Mutating a minibinder against an archaeal MoaD/ThiS family protein

The target, from a Candidatus Bathyarchaeota archaeon: MEVRIRYLSREMAKLFGSDKKREIISLSDNAKYEDLLNLLNEKYKKAVETLYGGKYREMMSDVFMFICEGNFVEGMSDKKINPNSEVLVAYADIGG

The starting binder: SRRRYRRFRRRLLSKLSRRGIAERLAAFLAPEELRDLIEALAGAAEKSGPPEVRRRAARIKREARAAGGDSTRQRRVWEKFLRLVRQ

Co-folded model of the target and the binder:
């Protein structure tokens, strides 16, 4: 299945290895939101290692909100992904 | 349901707990980005909240859509949303 991701800004997208505010991610047809969150976390870890050389200590869940169909994705992690929906990725904490 | 809204509120306020973060988001985001954030969060409140919260959240969503690219109006709508969830 293909899952539509929207990053609130290009700066956020870069923290997930994307040069665009919109991205399509491929997952298994029976994927749950936990599988999406795990994949996003792997993308985040890879991108922040590239950008910051491994000194990065902020967890994805502390920095971002993930919102889909009017819910926090973390609160429905065991639910099957709705392929017709879009997941919004937004900062929860902006450094500086 | 009342339980779902309390959980939503707790998670949101926990994420915005540092002083000034809610205000810094409004200053950092372009007005259209802030609109999108407001619509997403007010939509969550509308889906999970008690009747009064649902009505206010729906109105906040409409105001964010109407404000479009107007920075001042979007920041005012954001403040309305924050007051709703902080009550």
């Amino acid at each position: 299945m293909e899952v539509r991701i929207r990053y609130l800004s290009r700066e956020m997208a870069k923290l997930f290895g994307s040069d665009k505010k919109r991205e399509i991610i491929s997952l298994s047809d029976n994927a749950k939101y936990e599988d999406l969150l795990n994949l996003l976390n792997e993308k985040y870890k890879k991108a922040v290692e590239t950008l910051y050389g491994g000194k990065y200590r902020e967890m994805m869940s502390d920095v971002f909100m993930f919102i889909c169909e009017g819910n926090f994705v973390e609160g429905m992690s065991d639910k099957k992904i709705n392929p017709n929906s879009e997941v919004l990725v937004a900062y929860a904490d902006i450094g500086g | 349901s009342r339980r779902r809204y309390r959980r939503f509120r707790r998670r949101l306020l926990s994420k915005l707990s540092r002083r000034g973060i809610a205000e810094r988001l409004a200053a950092f985001l372009a007005p259209e980005e802030l609109r999108d954030l407001i619509e997403a969060l007010a939509g969550a409140a509308e889906k999970s909240g008690p009747p009064e919260v649902r009505r206010r959240a729906a109105r906040i969503k409409r105001e964010a859509r109407a404000a479009g690219g107007d920075s001042t109006r979007q920041r005012r709508v954001w403040e309305k949303f924050l007051r709703l969830v902080r009550q």

The site includes the target's strand residues R6, M65, I67 and Y91, its E69–F72 loop and its A92–G96 tail, which the binder meets mainly with three helices. All structures and outcomes here are computed, and none has been checked by experiment. Each trial mutates the baseline, the best binder so far, and is compared with it.

Q: What would you expect R24F to do to binding?

A: Probably weaken it. The binder's R24, in helix 2, hydrogen-bonds to the backbone of target I94 and G95. Phenylalanine cannot donate those bonds, a likely cause, though the mutant cannot be reliably placed on the target.

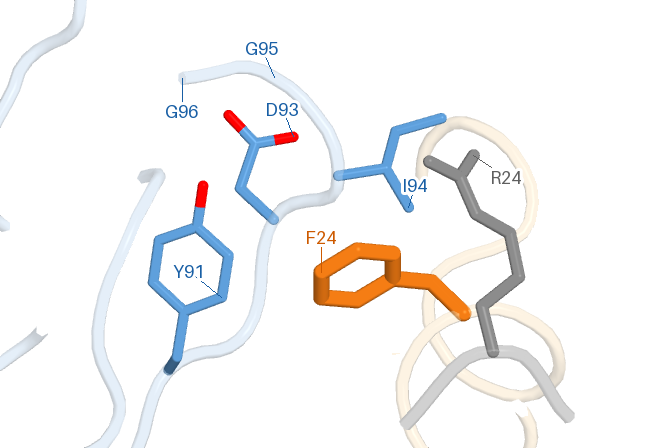
R24F near target I94 and G95, with the old side chain gray, the new one orange and target residues blue. Only one of the repeated predictions is pictured each time, with dashes for its possible hydrogen bonds; the text follows the consensus of the predictions, so the two can differ.

Q: In brief, what is the expected effect of K15L/R18K/A40L/L41V?

A: Binding is expected to diminish greatly. Originally, binder K15 bonds to the backbone of target S61 and F64, R18 pairs with target D93, A40 grazes target L88, and L41 rests on target I67. No dependable complex emerges afterward, and no single mutation can be blamed.

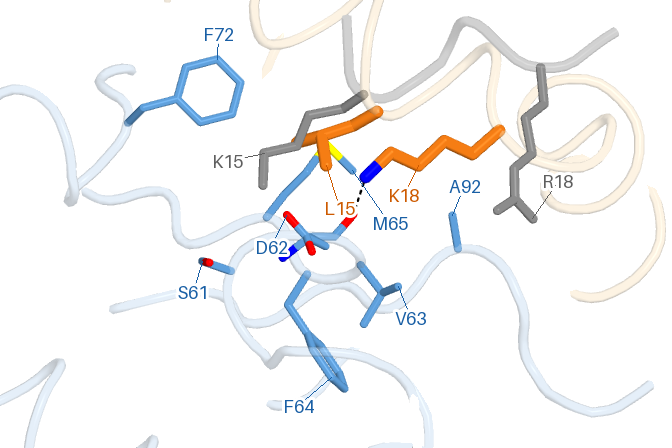
K15L and R18K with target S61, F64, M65 and A92.

Q: I can only afford variants that improve binding. Does L12W qualify?

A: It doesn't; predicted binding goes down. Binder L12, in helix 1, lies against target F72. Tryptophan may be too bulky there, but the mutant's placement is too uncertain to tell.

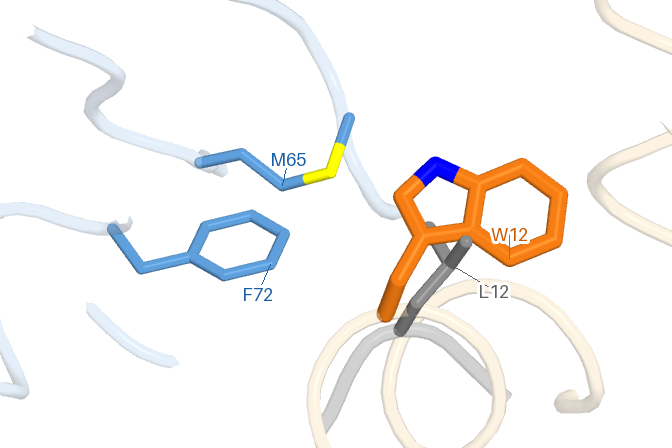
L12W beside target M65 and F72.

Q: A44G would impair recognition of the target. True?

A: Not true; recognition is predicted to improve, and this becomes the baseline. Binder A44, in helix 3, presses on target G70, which glycine only brushes. Removing the methyl group may let the helix sit more comfortably against that loop.

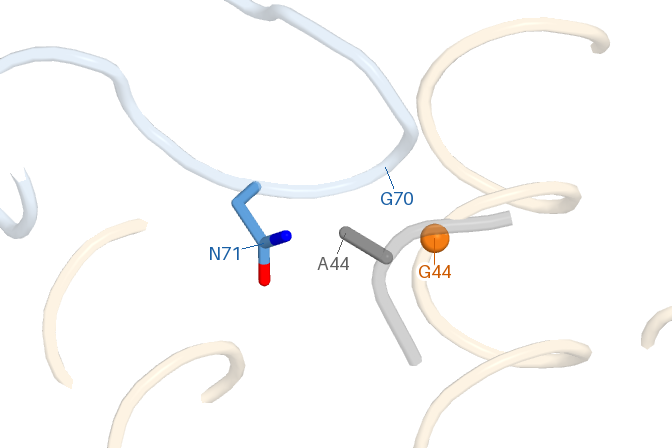
A44G beside target G70 and N71.

Q: Would F28H be a step backward?

A: No, in the model it is more like standing still, so the baseline stays. Binder F28, in helix 2, covers target Y91 and I94. The more polar histidine loses both, and binder R18 loses its salt bridge to target D93. The contacts don't explain why this costs so little.

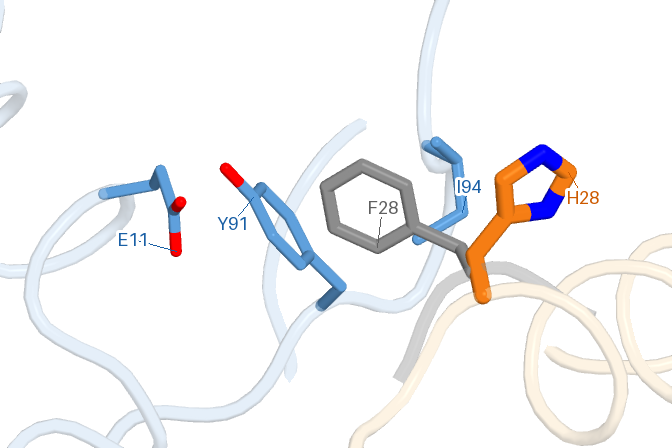
F28H with target E11, Y91 and I94.

Q: Weaker or stronger: the binder with I21V?

A: Neither, by prediction, and it is not kept. Binder I21, in helix 2, touches target A92 and D93, while the shorter valine retains only D93. Isoleucine's extra carbon seems to add little.

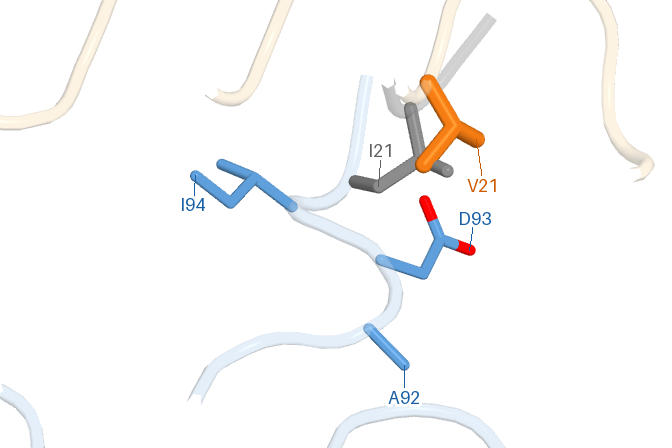
I21V near target A92, D93 and I94.

Q: What do you expect L25D to do to binding, if anything?

A: Probably weaken it greatly. Binder L25, in helix 2, nestles against target Y91 and I94, and aspartate holds neither. The binder shifts, its R18 losing target D93 and its F28 losing target I94. A charge is likely unwelcome on this nonpolar patch.

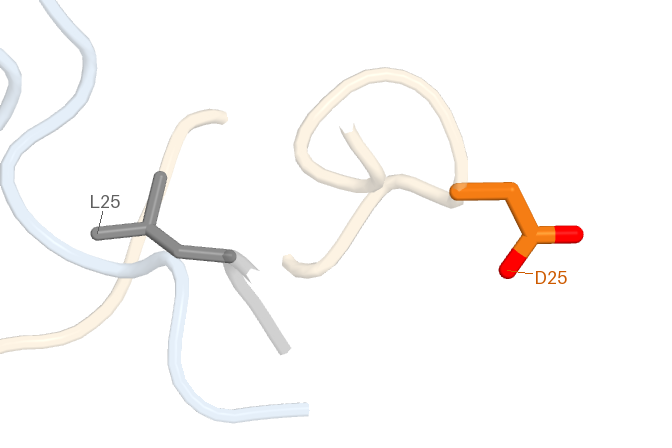
L25D with the old binder laid onto the new pose, and no target residue close enough to draw.

Q: For my report, what is the expected effect of G43T?

A: It is expected to enhance binding, and it joins the baseline. Binder G43, in helix 3, has no lasting hold on the target, whereas threonine reaches target G70. The small side chain plausibly fills a gap.

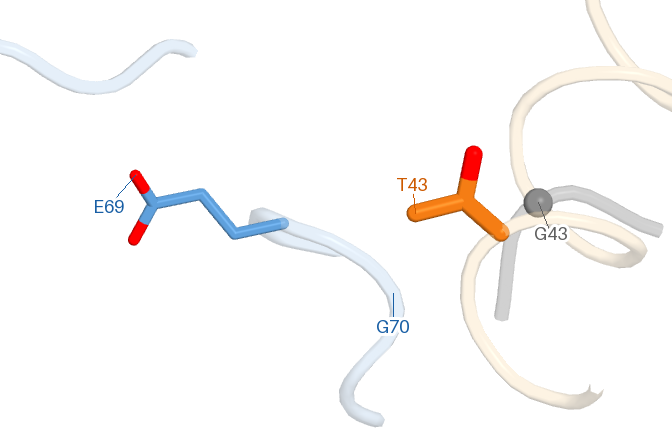
G43T beside target E69 and G70.

Q: My budget covers only improvements. Does R11Y/K15L/I21V/G44L qualify?

A: It doesn't; predicted binding falls steeply. Binder position 11 leaves target F72 and takes over the backbone bonds to target S61 and F64, which position 15 loses along with a salt bridge to target E74. Binder V21 still touches target D93. Binder L44 spreads over target I67 and G70–F72, while binder L12 and L41 lose their contacts. Crowding may contribute, though no mutation is isolated here.

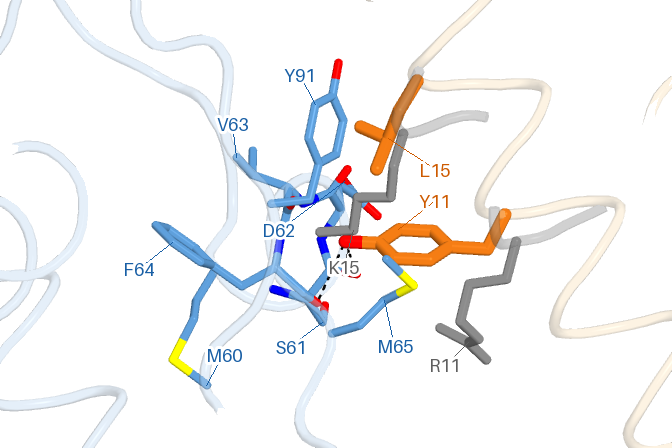
K15L and R11Y with target S61, D62, F64 and M65, the old binder laid onto the new pose.

Q: True or false: S71A would impair recognition?

A: False; modelled recognition stays steady, and the baseline stands. Neither serine nor alanine at this position in the binder's helix 5 engages the target. Binder L25 loses target Y91, at no evident cost.

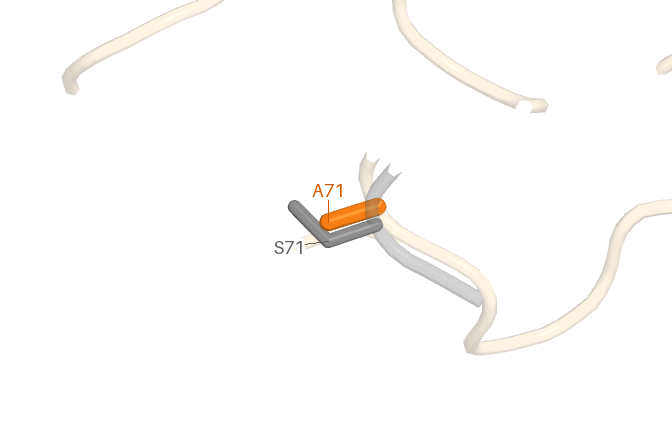
S71A, with no target residue near enough to show.

Q: Would I21S set this binder back?

A: No, it is a predicted step forward and is carried on. Binder I21 merely leans on target D93, while serine hydrogen-bonds to it. Either that bond or the smaller size could account for the gain.

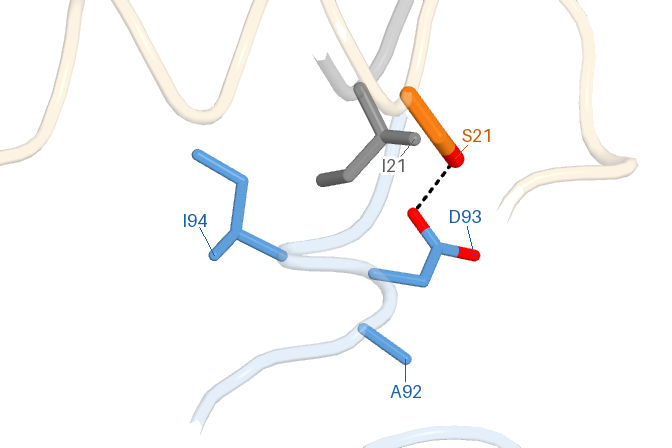
I21S with target A92, D93 and I94.

Q: Is the binder weaker or stronger with F8R?

A: Much weaker, as computed. Binder F8, in helix 1, sits against target F72. Arginine still touches that ring and adds a bond to the backbone of target G70, while binder R24 loses its bond to target G95. The new bond apparently cannot replace contact between two aromatic rings.

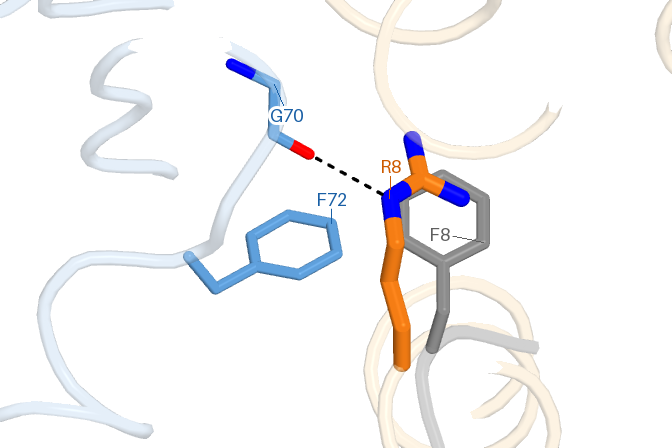
F8R beside target G70 and F72.

Q: What would you expect from R19P/S21A/A27E/T72R?

A: Probably stronger binding, and all four enter the baseline. Binder position 21 trades its hydrogen bond to target D93 for simple contact, and binder R11 gains contact with target E74. Positions 19, 27 and 72 of the binder stay off the target. Credit cannot be divided, but the serine's bond looks dispensable in this setting.

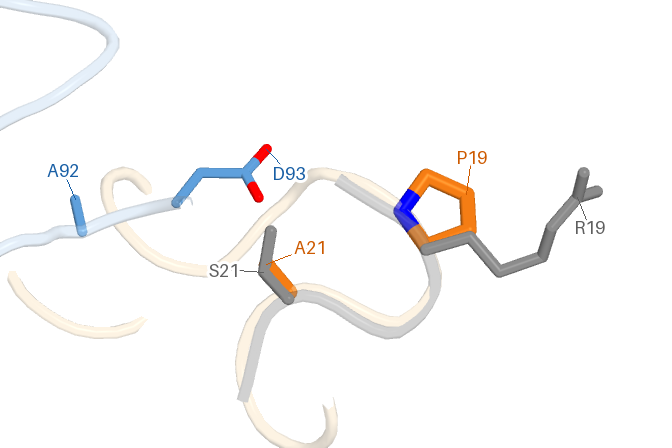
S21A and R19P near target A92 and D93.

Q: Briefly, what effect is expected from K15L?

A: It is expected to diminish binding. Leucine keeps the lysine's contacts with target M65 and A92 and adds F72, but gives up the bonds to the backbone of target S61 and F64 and the salt bridge to E74. Binder R11 picks up target S61 and E74, apparently without making up the loss. This may also have contributed to both earlier combinations containing K15L.

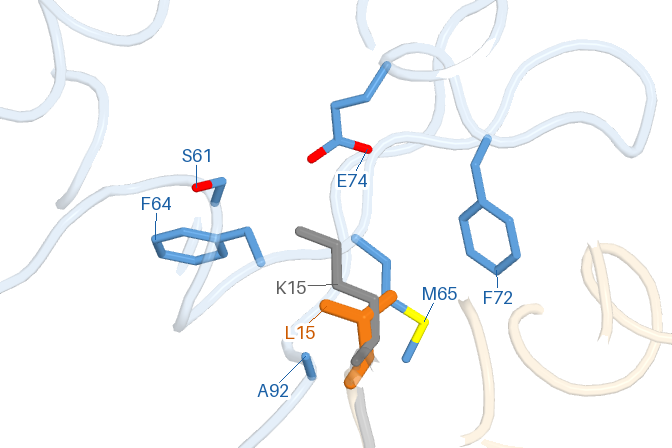
K15L among target S61, F64, M65, F72, E74 and A92.

Q: If only improvements get funded, does R11E/E27R/D36E/D70S qualify?

A: It doesn't; predicted binding is flat. Binder E11 keeps target F72 but loses E74, perhaps through charge repulsion. Binder E36 preserves the aspartate's salt bridge to target R6 and also reaches L8. Binder positions 27 and 70 remain out of contact. Small gains and losses may cancel.

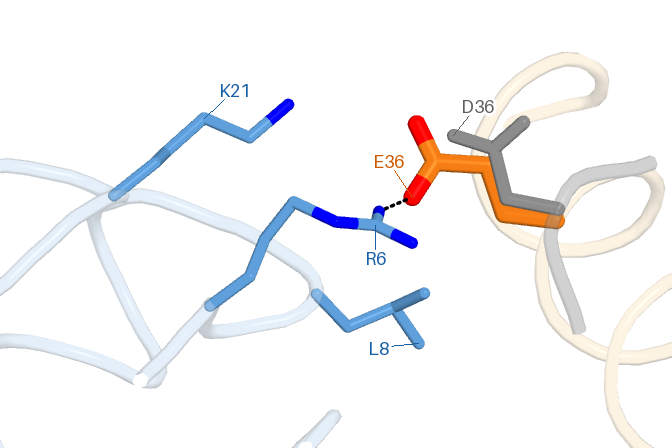
D36E near target R6, L8 and K21.

Q: D36E/G44M/K47A/S71A would impair recognition. True?

A: True, predicted recognition is badly impaired. Binder E36 again pairs with target R6, and A71 stays away from the interface. Binder A47 loses the lysine's bond to the backbone of target E69. Binder M44 extends over target I67 and G70–F72 as binder A40 and L41 lose target I67. The resemblance to G44L suggests crowding, but K47A could also be responsible.

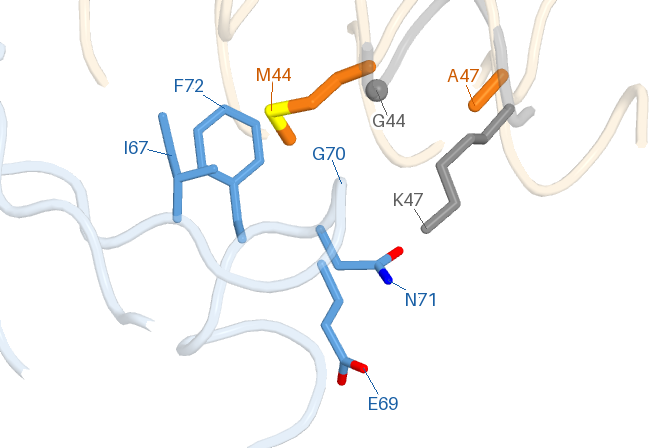
G44M and K47A with target I67, E69, G70, N71 and F72.

Q: Would D36T be a step backward?

A: No, modelled binding hardly moves, and it is not adopted. In helix 3, threonine replaces the salt bridge to target R6 with a hydrogen bond and adds contact with target L8 and L88. A negative charge seems optional here.

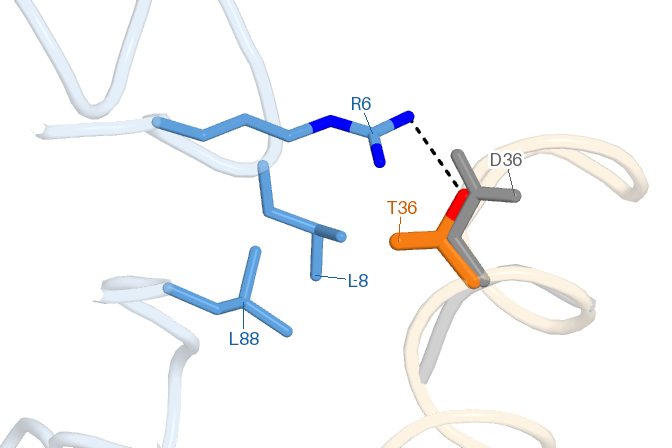
D36T with target R6, L8 and L88.

The best design carries R19P/I21A/A27E/G43T/A44G/T72R and is predicted to bind far better than the start, with a confidently modelled interface.

Its sequence: SRRRYRRFRRRLLSKLSRPGAAERLAEFLAPEELRDLIEALATGAEKSGPPEVRRRAARIKREARAAGGDSRRQRRVWEKFLRLVRQ

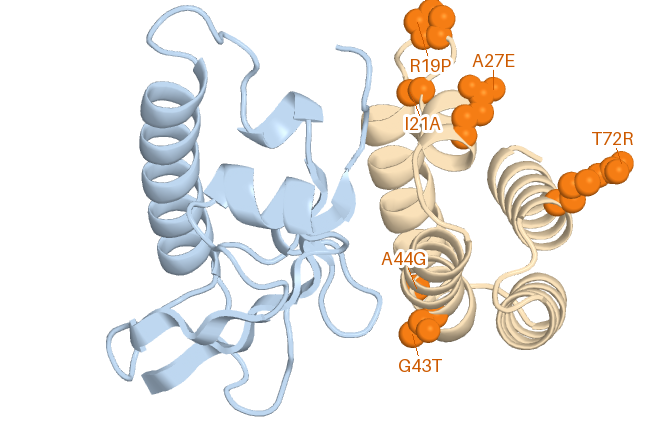
The final complex, with the target pale blue, the binder pale orange and side chains that differ from the start as orange spheres.

For this target, the predictions favor nonpolar binder side chains on its nonpolar patches: F8 and L12 against target F72, and L25 against target Y91 and I94. They favor positively charged hydrogen-bond donors at two binder positions, K15 for the target's S61 and F64 backbone and E74, and R24 for its tail around D93.

Elsewhere small residues fare best: serine or, alongside other mutations, alanine at binder position 21, and threonine at 43 with glycine at 44 beside target G70. Binder positions 28 and 36 tolerate the changes tried alone. The predictions argue against arginine at binder position 8, aspartate at 25, tryptophan at 12, nonpolar replacements at 15 or 24 and, less certainly, large side chains at 44.